Designing a minibinder against bacterial methylmalonyl-CoA epimerase

The target is bacterial methylmalonyl-CoA epimerase.

Target sequence: MIDFSKFELDHVAIAVESIETSLPFYQALGFSSHHIEDVPSEKVRTCFLSLANNVSVELLEAVGDESPITKFLQKRGPGIHHMCYRVKNIEAVVAQVKKAGIQLINETPRQGAHNCKVVFVHPKSSGGVLIEFSEKMSDS

Starting binder: SQAEIRRLERQIRNVARVYRKVKAYKAELKRQLARQQAQGAPDDDDIDTEQVIEIAELELKALKKEGKDLKARLAVARANS

Backbone model:
Amino acid sequence: MIDFSKFELDHVAIAVESIETSLPFYQALGFSSHHIEDVPSEKVRTCFLSLANNVSVELLEAVGDESPITKFLQKRGPGIHHMCYRVKNIEAVVAQVKKAGIQLINETPRQGAHNCKVVFVHPKSSGGVLIEFSEKMSDS
Amino acid sequence: SQAEIRRLERQIRNVARVYRKVKAYKAELKRQLARQQAQGAPDDDDIDTEQVIEIAELELKALKKEGKDLKARLAVARANS
């Protein structure tokens, strides 16, 4: 049995109307370190706020009307877009999740960014939050 | 070193390969979304598929940055070898 109490939070992605409007809140709390990535062709601007234990908050801002984040904002408003947990053995996690009757969006882990394998839990199973499990693959 | 150069070259190729896989996966999700909308699926199912497409787009952005960073590191490693 996988001990889910040992999972580590990797990041929380938050859709916001504006990074510029949202960032002062975090700065008032004492966050002085942040990193903004703006790739116009991707239609999303991302602000990374680093926390303890290599956890981050990722603020997601739509750029233009065709942004994928625009649809989220229109339907749900600003808020948590998804949460990601780091795991050590994603295949074992998938097996246990399936045995428990929890619905996965992708039933087989797939490669994603940062040399990771990822799987997503359907929000209907998690109480409305898109949950990501991520395992860092070894360099080979 | 030459070992570092070879390692960076492998990492760049892997990032490019993963980028193509994620892009193909996003295209499949978009086809799935179109089928759901044509069938009159509930908004909840459409929103879930759209949200996973959004994550795939964020991953593609991250992979582009990873590739750029690796290429910059490779240029430095080559200049120092």
């Amino acid at each position: 049995m996988i001990d889910f109490s040992k999972f580590e939070l990797d990041h929380v992605a938050i859709a916001v109307e504006s990074i510029e409007t949202s960032l002062p809140f975090y700065q008032a709390l004492g966050f002085s370190s942040h990193h903004i990535e703006d790739v116009p062709s991707e239609k999303v601007r991302t602000c990374f706020l680093s926390l303890a234990n290599n956890v981050s908050v990722e603020l997601l801002e739509a750029v233009g009307d065709e942004s994928p984040i625009t649809k989220f904002l229109q339907k749900r408003g600003p808020g948590i877009h998804h949460m990601c947990y780091r795991v050590k053995n994603i295949e074992a996690v998938v097996a246990q999740v399936k045995k428990a009757g929890i619905q996965l969006i992708n039933e087989t882990p797939r490669q994603g960014a940062h040399n990771c394998k990822v799987v997503f839990v359907h929000p209907k199973s998690s109480g409305g939050v898109l949950i990501e499990f991520s395992e860092k693959m070894s360099d080979s | 070193s030459q070992a570092e150069i070879r390692r960076l070259e492998r990492q760049i190729r892997n990032v490019a390969r993963v980028y193509r896989k994620v892009k193909a996966y996003k295209a499949e999700l978009k086809r799935q979304l179109a089928r759901q909308q044509a069938q009159g699926a509930p908004d909840d199912d459409d929103i879930d598929t759209e949200q996973v497409i959004e994550i795939a787009e964020l991953e593609l952005k991250a992979l582009k940055k990873e590739g750029k960073d690796l290429k910059a590191r490779l240029a430095v490693a080559r200049a120092n070898s």

All structures and binding changes here are computed predictions, unconfirmed by measurement.

What happens when the starting binder takes serine in place of Asp44 and methionine in place of Glu66? This candidate is expected to be a weaker binder, so the start remains the current lead. Position 44 only grazes target Lys124 either way. Glu66 hydrogen-bonds to the backbone and side chain of target His114, and methionine's loss of both bonds is the likelier cause.

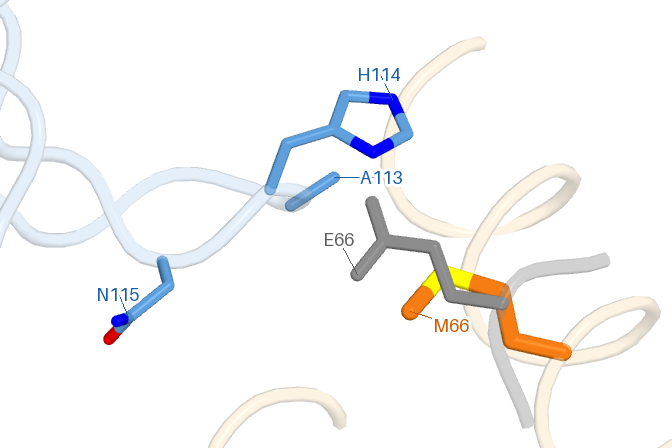
Methionine in place of Glu66 near target Ala113 and His114, with the old side chain gray, the new one orange and target residues blue. Throughout, dashed lines are the polar contacts of just the one model drawn; the text follows the consensus of the predictions, so the two can differ.

What about aspartate in place of Glu50 and glutamine in place of Glu54? Predicted binding is about the same, and neither swap is kept. Asp50 gains a salt bridge to target Lys71, while Gln54 retains the hydrogen bond to target His81 and adds one to the backbone of target Pro68. Losses elsewhere may offset these gains.

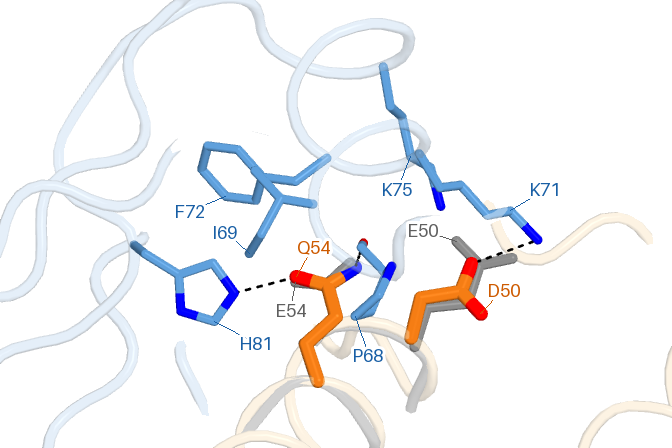
Aspartate in place of Glu50 and glutamine in place of Glu54, near target Pro68, Lys71 and His81.

How does the binder fare with arginine in place of Leu58 and lysine in place of Glu59? It is far less likely to bind, by the model. Leu58 rested against target Val44, and Glu59 formed a salt bridge with target Arg110. No reliable bound arrangement emerges, so repulsion between the added positive charge and that arginine is only an inference.

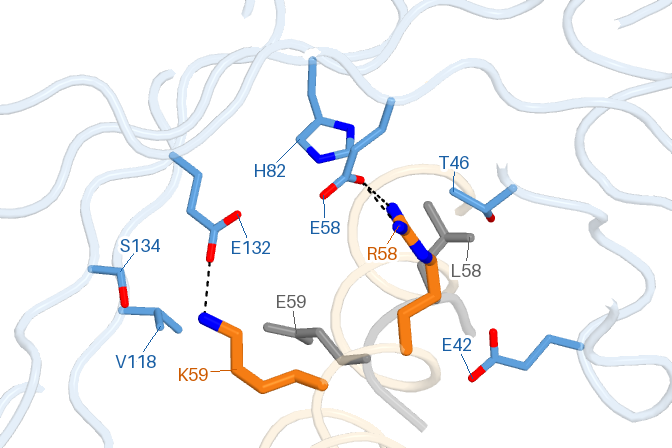
Arginine in place of Leu58 and lysine in place of Glu59, with target Thr46, Glu58 and Glu132.

What comes of methionine in place of Ile47 and leucine in place of Lys64? Expected binding is essentially unchanged, and the current lead stays. Methionine keeps isoleucine's contact with target Arg76 and also reaches target Phe72 and Lys75, without evident benefit. Either side chain at position 64 merely brushes target Glu42.

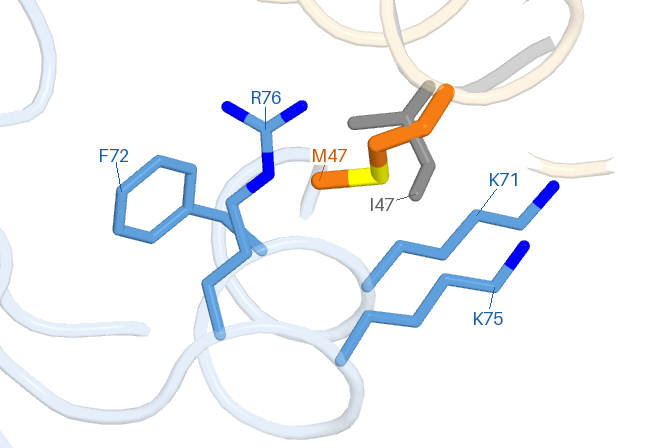
Methionine in place of Ile47, near target Phe72, Lys75 and Arg76.

And glutamine in place of Asp43 with lysine in place of Gln51? A weaker binder is expected. Position 43 makes no lasting contact in either form. Lys51 still lies against target Phe72 and Leu130 but loses glutamine's hydrogen bonds to target Arg76 and the backbone of target His81. A positive charge probably suits this partly hydrophobic spot poorly.

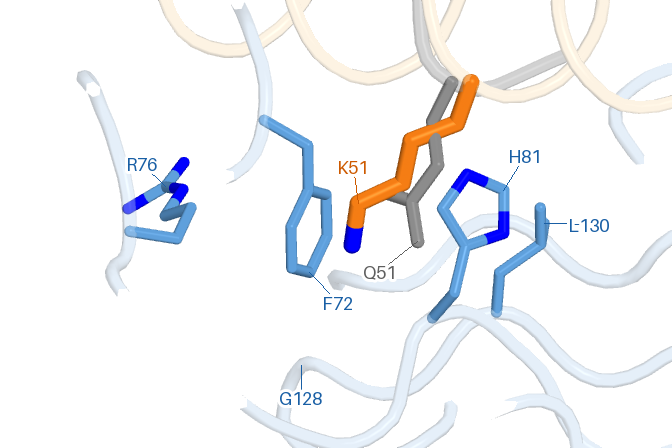
Lysine in place of Gln51, among target Phe72, Arg76, His81 and Leu130.

What follows from phenylalanine in place of Glu50 and threonine in place of Glu54? This candidate is expected to be a far stronger binder and becomes the current lead, carrying both swaps forward. Glu50 had no steady partner, whereas the aromatic ring rests on target Pro68 and Lys71. Threonine gives up a hydrogen bond to target His81 but nestles against target Pro68, Ile69 and His81. This patch seems to favor nonpolar surface, though neither swap can take the credit alone.

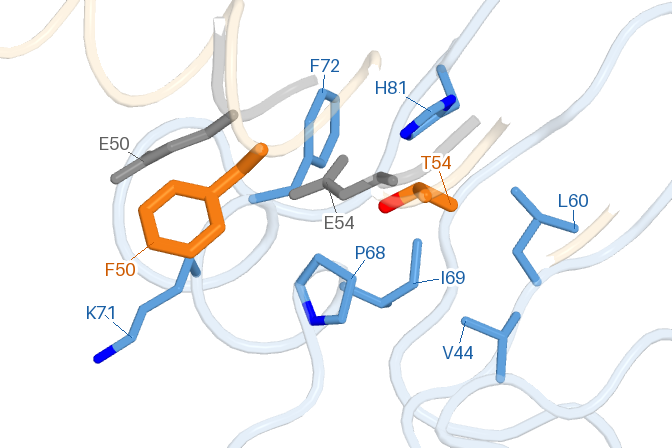
Phenylalanine in place of Glu50 and threonine in place of Glu54, near target Pro68, Ile69, Lys71 and His81.

How do glutamate in place of Tyr25 and threonine in place of Glu59 compare? By the model, the candidate is less likely to bind than the current lead. Position 25 still touches target Arg110, but Thr59 contacts target Gly112 and cannot replace the salt bridge to that arginine. The missing charge pair may explain the drop.

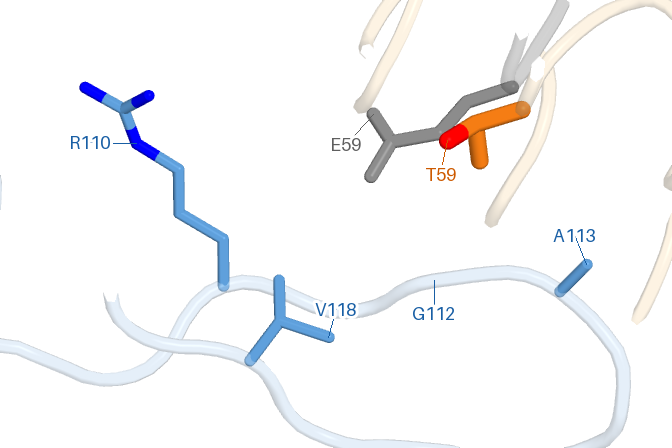
Threonine in place of Glu59, near target Arg110 and Gly112.

What do histidine in place of Gln11 and serine in place of Thr54 do? They are expected to make a weaker binder. Histidine drops a hydrogen bond to target Asp139. Serine, lacking threonine's methyl group, keeps target Pro68 but loses target Ile69 and His81, suggesting that the methyl fills useful space.

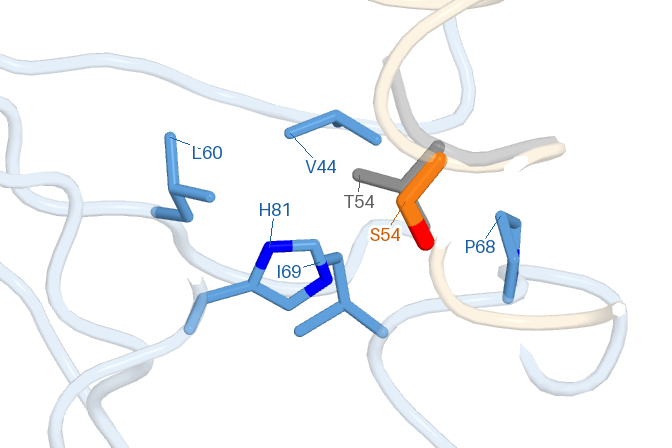
Serine in place of Thr54, near target Pro68, Ile69 and His81.

What if histidine goes in place of both Thr54 and Lys61? Binding becomes less likely, by the model. His54 touches target Val44 and Pro68 but leaves target Ile69 and His81, perhaps because the ring fits poorly. His61 rests on target Val39, without lysine's salt bridge to target Glu37 or hydrogen bonds to target Val44 and Thr46. Either swap could contribute.

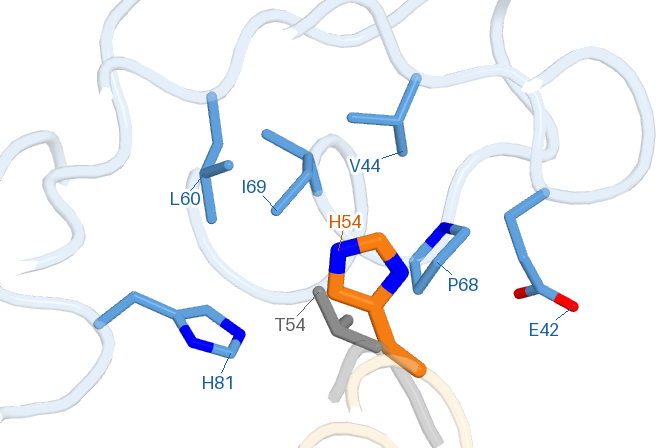
Histidine in place of Thr54, near target Val44, Pro68, Ile69 and His81.

How about methionine in place of both Gln11 and Ile55? The candidate is about as likely to bind, by the model, and is set aside. Met55 covers target His82, Phe120 and Leu130 just as isoleucine does, consistent with one hydrophobic side chain standing in for another. Met11 loses the hydrogen bond to target Asp139, which appears dispensable.

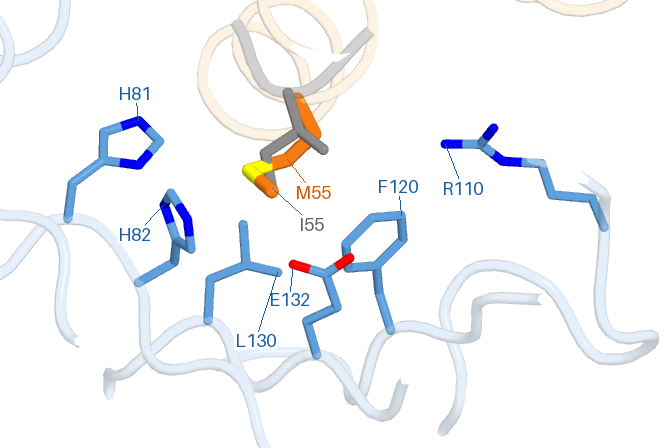
Methionine in place of Ile55, near target His82, Phe120 and Leu130.

What is the effect of glycine in place of Asp48 and phenylalanine in place of Leu63? The result is expected to be a weaker binder. Asp48 hydrogen-bonded to target His122 and leaned on target Pro123, while glycine hardly reaches the surface and may also loosen the binder's helix. Phe63 keeps leucine's contact with target Ala113 and adds target Gly112.

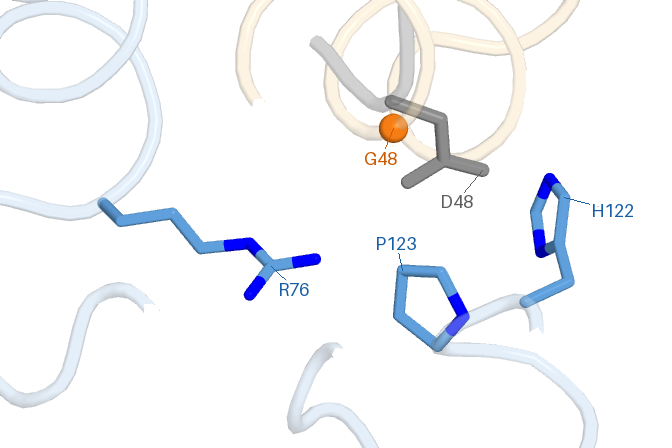
Glycine in place of Asp48, near target His122 and Pro123.

Where do glutamine in place of Ile55 and lysine in place of Glu59 leave the design? The model makes it far less likely to bind and cannot place it reliably. Plausibly, polar glutamine suits target Phe120 and Leu130 less well than isoleucine, while lysine turns attraction to target Arg110 into repulsion. The earlier candidate with Lys59 fared similarly.

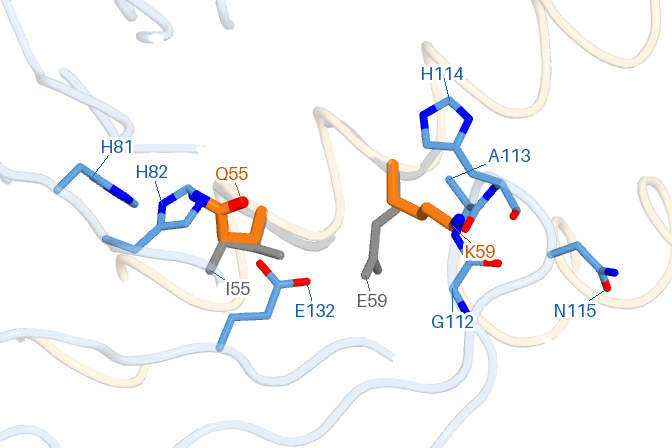
Glutamine in place of Ile55 and lysine in place of Glu59, overlaid on the earlier design's pose near target His82, Ala113 and Glu132.

What happens with leucine in place of Asp48 and alanine in place of Glu57? A stronger binder is expected, and this candidate becomes the current lead with both swaps. Leucine trades the hydrogen bond to target His122 for packing across target Ile105, His122, Pro123 and Leu130, a largely nonpolar patch that probably suits it. Position 57 shifts from target Lys43 to target Glu42, where shedding a negative charge may also help.

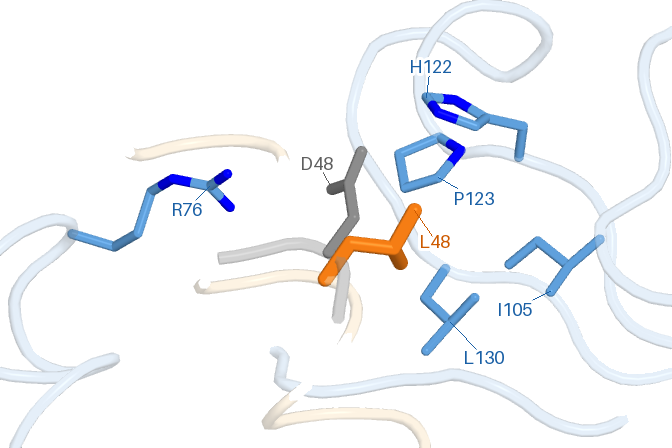
Leucine in place of Asp48, among target Ile105, His122, Pro123 and Leu130.

And phenylalanine in place of Asp43 with tyrosine in place of Leu58? This pair is expected to give a weaker binder. Phe43 forfeits the salt bridge Asp43 now makes with target Lys75. Where leucine only skimmed the surface, tyrosine meets target Val39 and Val44 and hydrogen-bonds to target Thr46, but binder Thr54 loses target His81. The losses may outweigh the additions, though the contacts do not settle it.

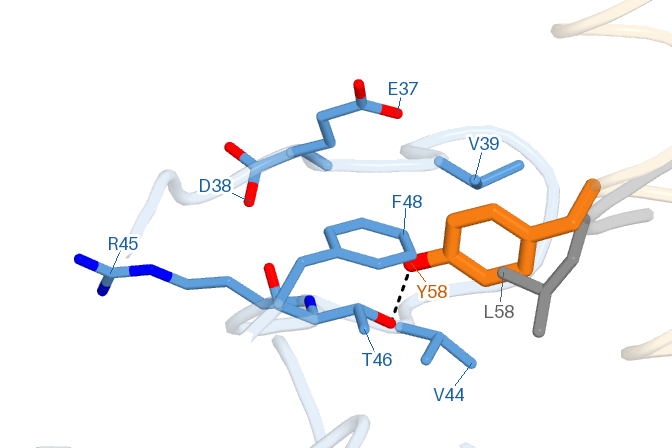
Tyrosine in place of Leu58, near target Val39, Val44 and Thr46.

What comes of histidine in place of Arg10 and aspartate in place of Arg17? Predicted binding holds about level, and the current lead stays. Arg10's faint contact with target Ser140 and Arg17's hydrogen bond to target Gln111 both vanish, suggesting that these first-helix positions contribute little.

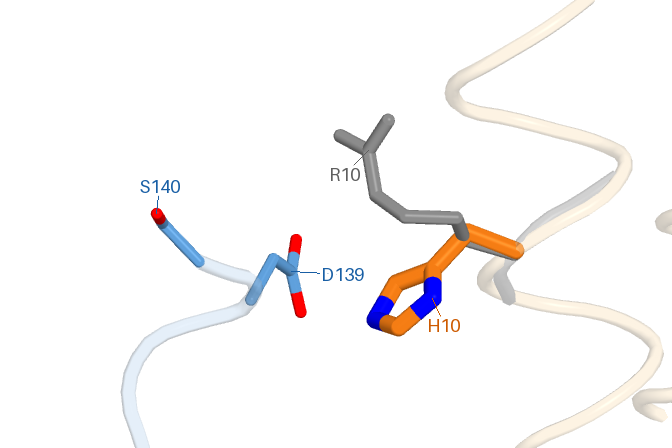
Histidine in place of Arg10, near target Asp139 and Ser140.

How does the design fare with glutamine in place of Glu59 and aspartate in place of Glu66? It is less likely to bind, by the model. Neutral Gln59 removes a like charge near target Glu132 but also the salt bridge to target Arg110, which may matter more. The shorter Asp66 preserves the hydrogen bonds to target His114 but no longer packs against it.

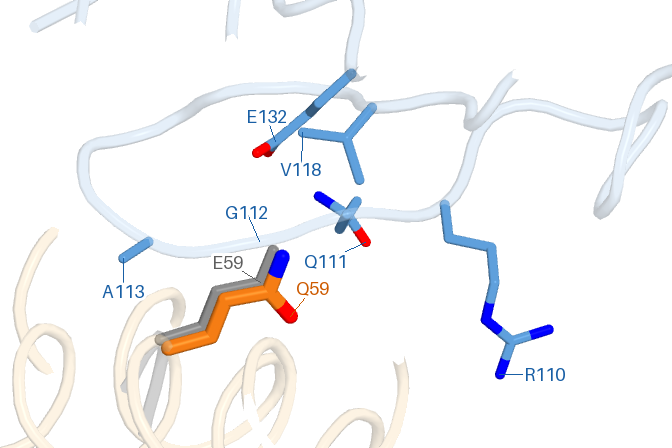
Glutamine in place of Glu59, near target Arg110, Ala113 and Glu132.

What about methionine in place of Gln51 and isoleucine in place of Lys61? The candidate is expected to bind about equally well and is not kept. Methionine retains glutamine's packing against target Phe72, His81 and Leu130 without its hydrogen bond. Ile61 gives up polar links to target Glu37 and Thr46 and sits against target Val39 and Glu42. Nonpolar contact may compensate at both positions.

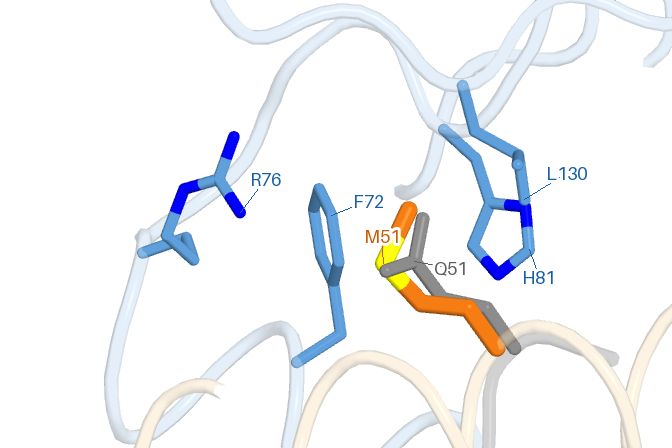
Methionine in place of Gln51, near target Phe72, His81 and Leu130.

Which design comes out best overall? It has leucine in place of Asp48, phenylalanine in place of Glu50, threonine in place of Glu54 and alanine in place of Glu57, and is expected to be a far stronger binder than the start.

Final binder: SQAEIRRLERQIRNVARVYRKVKAYKAELKRQLARQQAQGAPDDDDILTFQVITIAALELKALKKEGKDLKARLAVARANS

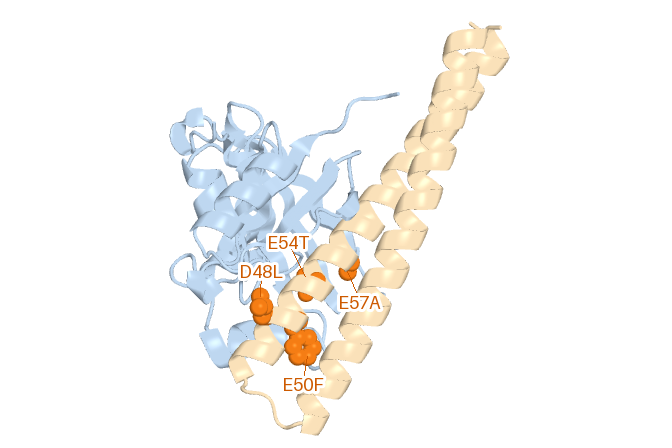
The final complex, with the target pale blue, the binder pale orange and side chains that differ from the start as orange spheres.

What does this target want from a binder? The predictions favor a second helix with a largely nonpolar face: Leu48 against target Ile105 and Leu130, Phe50 against target Pro68, compact Thr54 beside target His81, and isoleucine or methionine at 55 against target Phe120. Small Ala57 accompanies these, while position 51 accepts glutamine or methionine and position 61 lysine or isoleucine. They also favor keeping Glu59 paired with target Arg110 and Glu66 with target His114.

Because swaps came in pairs, individual preferences remain inferences. With that caution, the predictions argue against glycine at binder position 48, lysine at 51, serine or histidine at 54, arginine or tyrosine at 58, and removing or, above all, reversing the negative charge at 59.